Interviewer: This site on a eumetazoan macro domain-containing protein is made of loops that mix charged side chains, mostly lysines, with aromatic and aliphatic ones. A binder has to cover the greasy groups without stranding the polar ones away from water.

The target sequence is: MPLNFREIHGDLFSASSNTSLAHCVSRDMCMGKGIATLFRDKFGQIDELKSQNVPIGDCAYITADDRCVFYLVTKEKYFHKPTMTTLESSLRIMRDLCMKNNVHHLAMPRIGCGLDKLNWNQVSKLIQHVFAEDDIEITIYTI

The starting minibinder, 65 residues long, is: NLPLLETEDGKEFKKWIDDNLSEEAEEEFERMYVKLKERGKSVEEIKKLVNILMENDLYKAFLAQ

Backbone model:
Amino acid sequence: MPLNFREIHGDLFSASSNTSLAHCVSRDMCMGKGIATLFRDKFGQIDELKSQNVPIGDCAYITADDRCVFYLVTKEKYFHKPTMTTLESSLRIMRDLCMKNNVHHLAMPRIGCGLDKLNWNQVSKLIQHVFAEDDIEITIYTI
Amino acid sequence: NLPLLETEDGKEFKKWIDDNLSEEAEEEFERMYVKLKERGKSVEEIKKLVNILMENDLYKAFLAQ
């Protein structure tokens, strides 16, 4: 099955319990503002995420409620901005992890586009390009 | 101080933050601006000093003063 990509209005955390989640973080795992605070509050495991020692352009993850929660590491410090290059690298690693972990349902916000100011048209095209040949449903939540 | 951030220099600094930094850190860098402006630094000096503080992981210590 090819990629099924959709955008809906709603609460990302209302996604079903078997839907994997993703968002962008800095390598320092600050998660101090925006949707990252909700990931931090809901899933915790910050020391575990830090112990994974994932470099910029890579992806950390944890398991919660029989699904993956992915942390795309796109910048070194919370005050930095990501680039499209580091985001693409992180997305390709997440794609590999999705294949390894049999992830067929993935939900995320408009990653990189809020506090970090990437362009959603460019980011959405990048996501669709990276996952184009995969049997996965990707749902983008906006409010 | 909000008055210092509402001047032309303050608006220039806010634009510089917006262009170069994540909004996640905006309040912290605005606080650095105010402290440095109170010391009589120009907006150009402040941009340079903020870059130095960022690159050397000194901004938290600076703000704690």

How should we read the comparisons?

Designer: All structures and effects here come from calculation, with nothing measured experimentally. Each round mutates the binder and compares it with the baseline, meaning the best design so far.

Interviewer: Round one pairs L21->Q, in a binder loop, with A25->P in helix 3. What happens?

Designer: Predicted affinity decreases. Neither this variant nor the starting design has a reliable placement on the target, so contacts offer no explanation. Proline can disturb a helix, but its part here is uncertain.

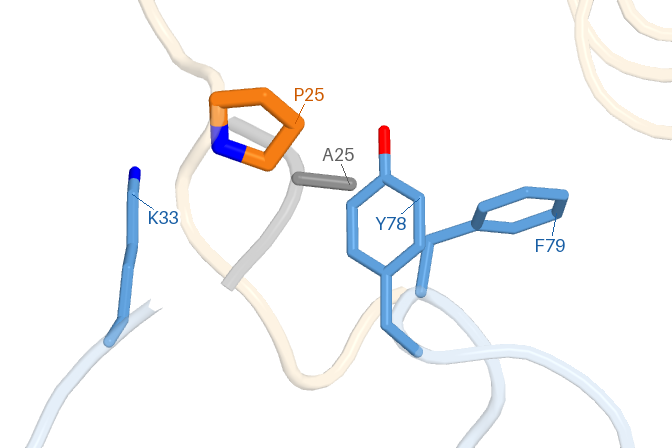
A25->P is shown near target K33, Y78 and F79, with the old side chain gray, the new one orange and target residues blue. Dashes in these pictures mark polar contacts in a single prediction; the discussion ignores those that don't recur across predictions.

Interviewer: What about S22->H in that loop, with E24->I in helix 3?

Designer: The calculation disfavors them. A small hydroxyl side chain becomes a ring and an acid becomes a hydrocarbon, while the binding geometry stays unresolved.

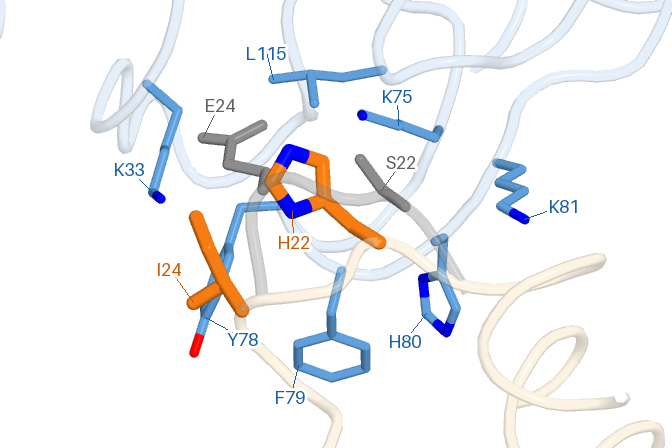
S22->H and E24->I appear with target residues including K75, Y78, F79 and L115.

Interviewer: And L21->H with M54->W, in helix 4?

Designer: That design is less likely to bind, by the model. Both positions trade flexible nonpolar chains for rigid rings, but without a trustworthy pose I cannot say what those rings meet.

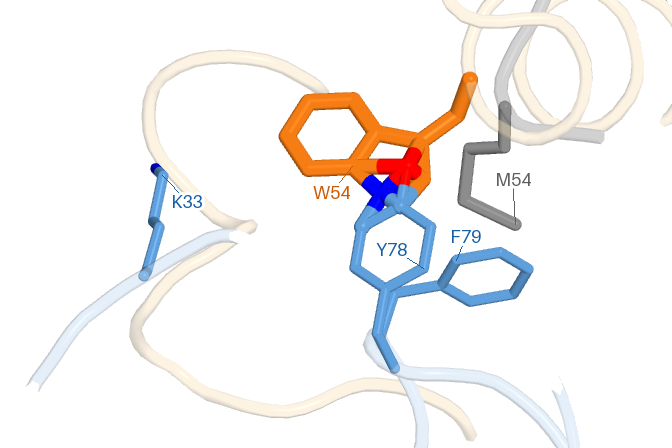
M54->W is shown near target K33, Y78 and F79, with the old binder laid onto the new pose.

Interviewer: Round four combines E24->Q with D57->Q, in the loop after helix 4.

Designer: Predicted affinity falls. Removing two negative charges might weaken attraction to a lysine-rich site, though there is no dependable complex to support that inference.

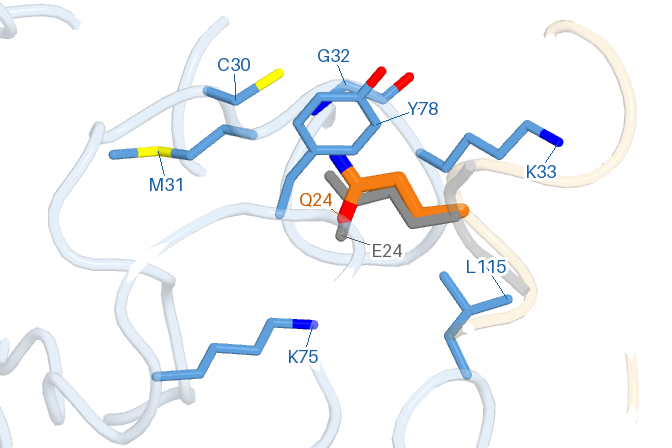
E24->Q appears with target residues including K33, K75, Y78 and L115.

Interviewer: How do N20->E in helix 2 and E28->W in helix 3 fare?

Designer: They are disfavored by the calculation. One helix gains an acid and the other swaps an acid for a large aromatic, with the placement still uncertain. The starting design remains the baseline.

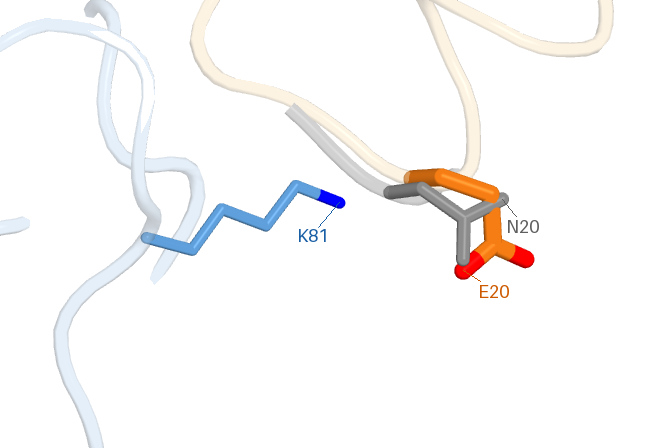
N20->E is shown beside target K81.

Interviewer: Round six brings L21->Y and E23->N, at the start of helix 3.

Designer: Predicted affinity increases greatly, and a well-defined pose emerges. Binder Y21 rests against target F79. Binder N23 lies against target L115, and their backbones share a hydrogen bond. Aromatic packing plausibly helps seat the loop, and a neutral amide may suit the neighborhood of target D116 better than an acid. Neither mutation can take the credit alone, and both enter the baseline.

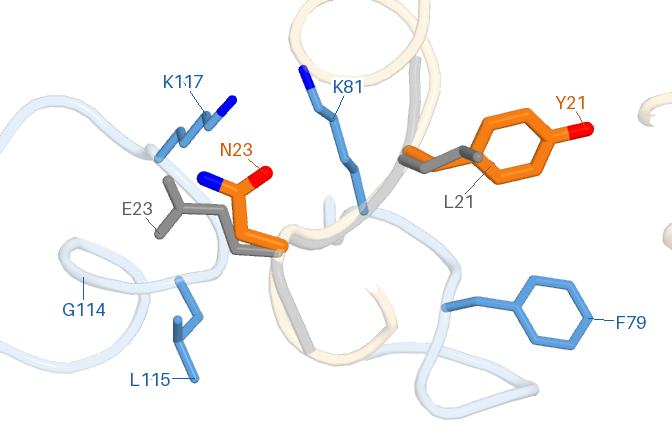
L21->Y and E23->N appear with target F79, K81, G114, L115 and K117.

Interviewer: What comes of A25->L and E28->V, both in helix 3?

Designer: The model makes binding far less likely. In the baseline, binder A25 nestles against target Y78 and F79, while binder E28 touches Y78 and hydrogen-bonds to it. The variant has no reliable pose. Leucine may crowd the two rings, and valine's side chain cannot supply that hydrogen bond.

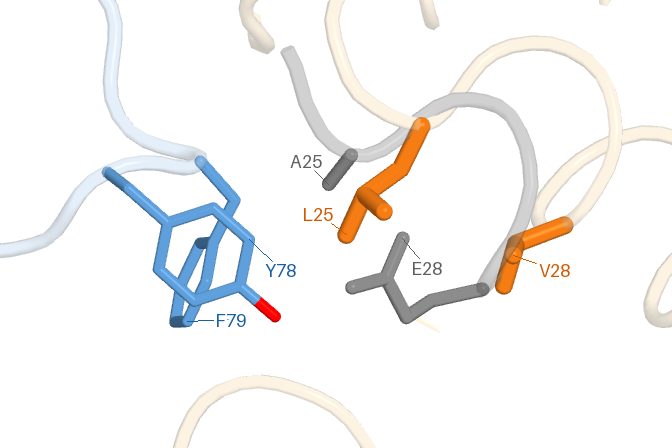
A25->L and E28->V are shown with target Y78 and F79.

Interviewer: Suppose the pair is A25->M and Y59->M, in helix 5.

Designer: It is strongly disfavored by the calculation. Binder A25 and Y59 both contact target Y78 and F79, and with the methionines the placement becomes uncertain. Extra bulk at 25, the missing ring at 59, or both could be responsible.

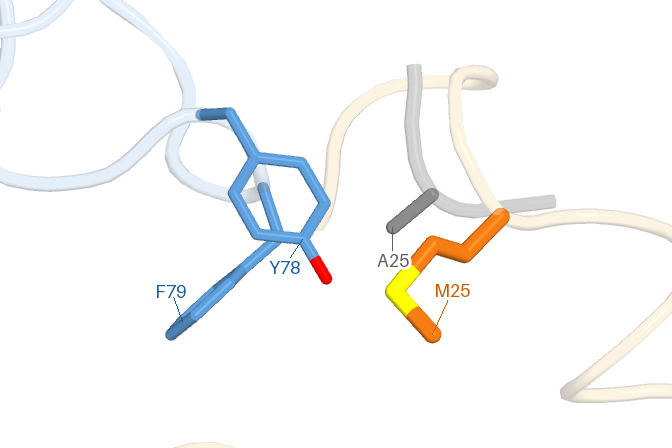
A25->M appears beside target Y78 and F79.

Interviewer: Round nine takes Y59->M with E24->W.

Designer: Predicted affinity drops sharply, and again no clear pose survives. Binder E24 lies against target K33, Y78 and L115 and forms a salt bridge with K75, although it also sits near the like-charged D116. Tryptophan gives up the charge pairing and adds bulk, but the shared Y59->M could explain both this round and the previous one.

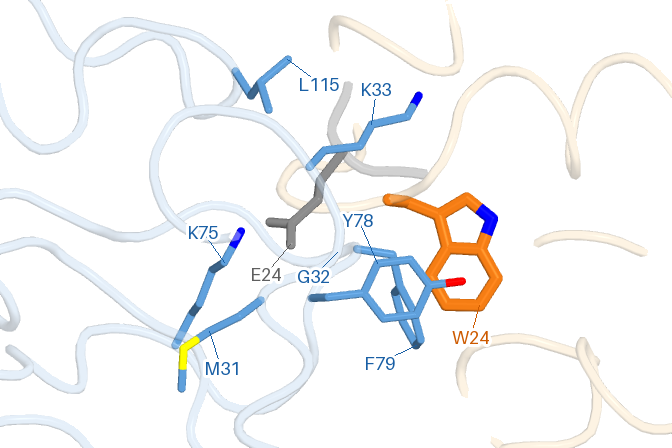
E24->W is shown near target K33, K75, Y78 and L115, with the variant laid onto the earlier design's pose.

Interviewer: What do A25->G and M32->L do in helix 3?

Designer: The design is more likely to bind, by the model, and becomes the baseline. Binder G25 only grazes target Y78 and F79, and position 32 has no consistent contact before or after. Elsewhere, hydrogen bonds form from binder N23 and the Y21 backbone to target K117, and from the binder E55 backbone to target K77, while binder Y59 loses contact with F79. Glycine usually costs helix stability, but removing a methyl may let the surrounding groups settle closer. A contribution from L32 remains possible.

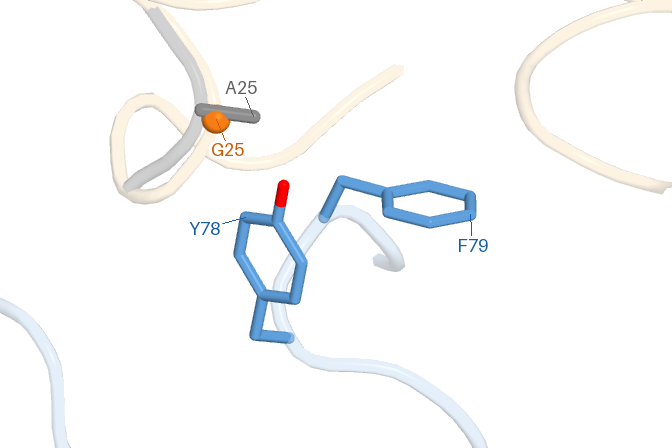
A25->G appears with target Y78 and F79.

Interviewer: Next are Y21->S and M54->Y.

Designer: The calculation strongly disfavors them. Binder Y21 and M54 both press against target F79, and the variant cannot be placed with confidence. Serine is probably too small to cover that ring, while tyrosine at 54 may fit less readily than flexible methionine.

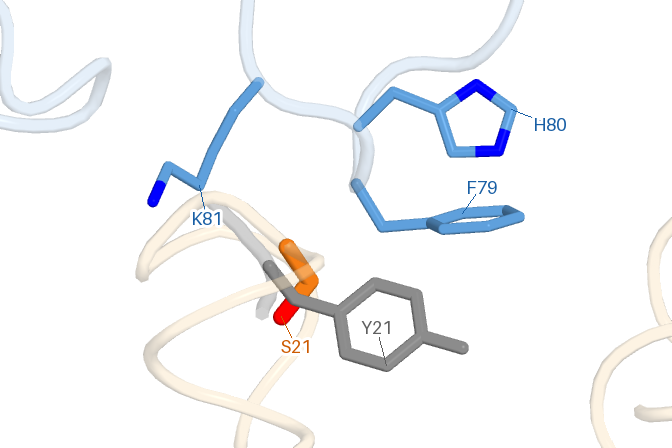
Y21->S is shown with target F79, H80 and K81.

Interviewer: How about F29->D, in helix 3, with M54->L?

Designer: There is a large decrease in predicted affinity. Leucine at 54 preserves contact with target F79, but aspartate at 29 loses the contact phenylalanine makes with that ring. The binder Y21 backbone also loses its hydrogen bond to target K117. Thinner nonpolar cover around F79 is a likely cause, though the mutations are not separated.

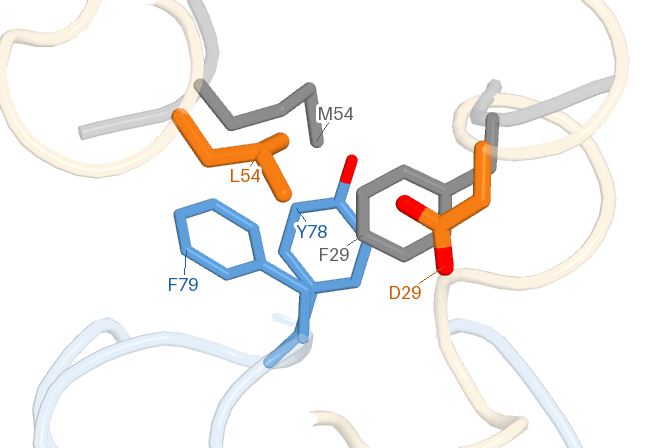
F29->D and M54->L appear with target Y78 and F79.

Interviewer: Round thirteen has P3->K in helix 1 and N51->T in helix 4.

Designer: The calculation favors this pair, and both join the baseline. Neither position holds a lasting contact with the target, before or after, so contacts do not explain the gain. Replacing proline could steady helix 1, but that is conjecture.

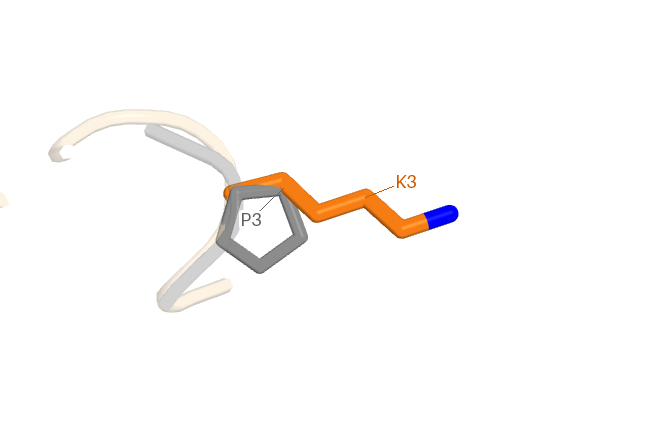
P3->K is shown with no target residue close enough to draw.

Interviewer: What follows from S22->A and N23->E?

Designer: Binding becomes much less likely, by the model. The backbone pairings with target F79 and L115 persist, but alanine loses serine's hydrogen bonds to target D116 and the L115 backbone. Glutamate loses asparagine's packing and hydrogen bond with target K117, despite carrying the opposite charge to that lysine. Binder E24 gains a hydrogen bond to the target G32 backbone and escapes D116, but gives up its K75 salt bridge. This suggests that backbone pairing needs support from short, well-placed polar side chains.

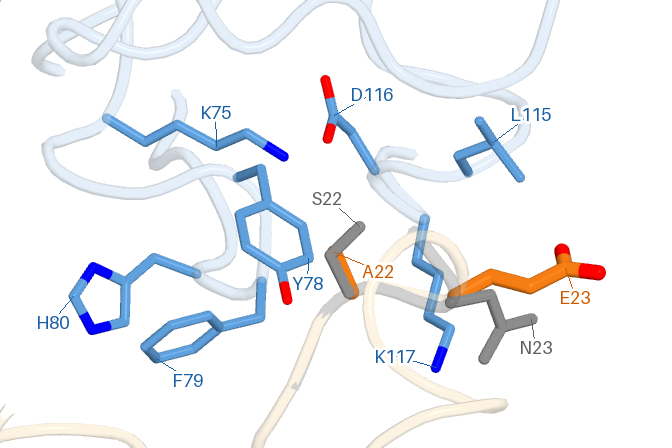
S22->A and N23->E appear with target residues including F79, L115, D116 and K117.

Interviewer: And N20->E together with Y21->T?

Designer: Predicted affinity decreases steeply. Position 20 only brushes target K81 either way. In this baseline, binder Y21 lies against target F79 and H80 and bonds to K117 through its backbone, whereas threonine just skims F79, K81 and K117. The shorter, branched side chain probably cannot replace the ring's broad surface.

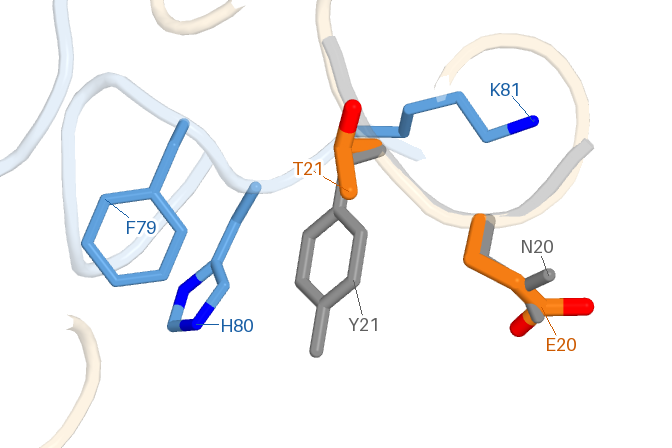
N20->E and Y21->T are shown with target F79, H80 and K81.

Interviewer: Round sixteen pairs Y21->F with E27->L, in helix 3.

Designer: This is disfavored by the calculation. Phenylalanine keeps the contact with target F79 and the backbone bond to K117, but loses H80, while binder E55 gains contact with F79. Position 27 scarcely reaches target K33 in either form. Keeping a ring may explain why the loss is milder than with serine or threonine, and the remaining cost could reflect the missing hydroxyl or the lost charge at 27.

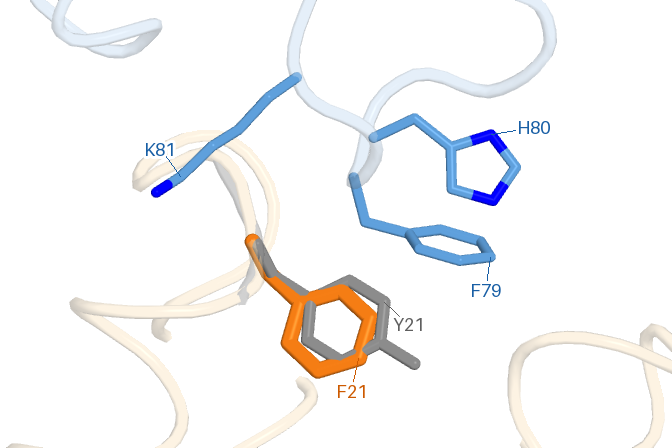
Y21->F appears with target F79, H80 and K81.

Interviewer: What is the result of Y21->E with G25->V?

Designer: By the model, the design is far less likely to bind, and its pose becomes uncertain. Glutamate puts a charge where tyrosine meets target F79 and H80. Valine adds branched bulk where glycine lightly touches Y78 and F79. Either could unseat the binder.

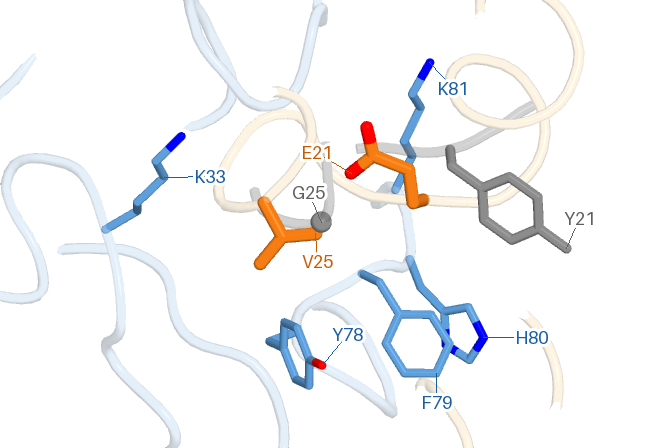
Y21->E and G25->V are shown with target K33, Y78, F79, H80 and K81.

Interviewer: Which design comes out best overall?

Designer: The baseline from round thirteen, carrying P3->K, L21->Y, E23->N, A25->G, M32->L and N51->T. Its predicted affinity is far above the starting design's, and its interface is modelled with confidence.

Its sequence is: NLKLLETEDGKEFKKWIDDNYSNEGEEEFERLYVKLKERGKSVEEIKKLVTILMENDLYKAFLAQ

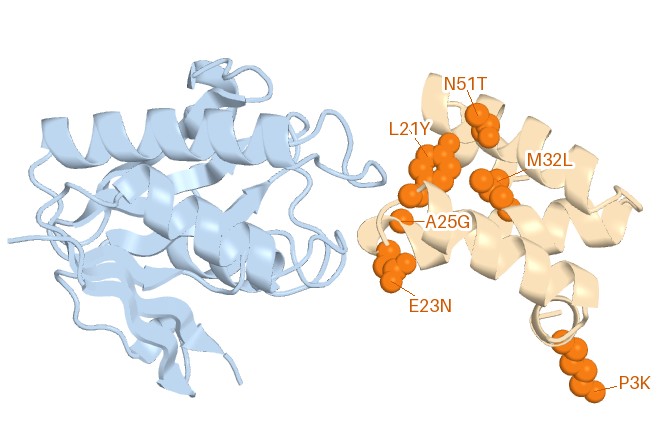
The whole final complex shows the target in pale blue and the binder in pale orange, with side chains that differ from the start as orange spheres.

Interviewer: So what does this target want from a binder?

Designer: The predictions favor aromatic and nonpolar cover around target F79, supplied by binder Y21, F29 and M54, with E28 and Y59 against target Y78. They favor a tiny residue at 25, facing both rings, and short hydrogen-bonding side chains at 22 and 23, where serine and asparagine engage target L115, D116 and K117.

Around that center, binder acids meet target lysines in the model: D18 with K117, E24 with K75, and D57 with K77. The calculations argue against bulk at 25, losing the rings at 21, 29 or 59, and stripping the polar contacts at 22 to 24. Because every mutation comes with a partner, these preferences are inferences, best supported at positions 21 and 25.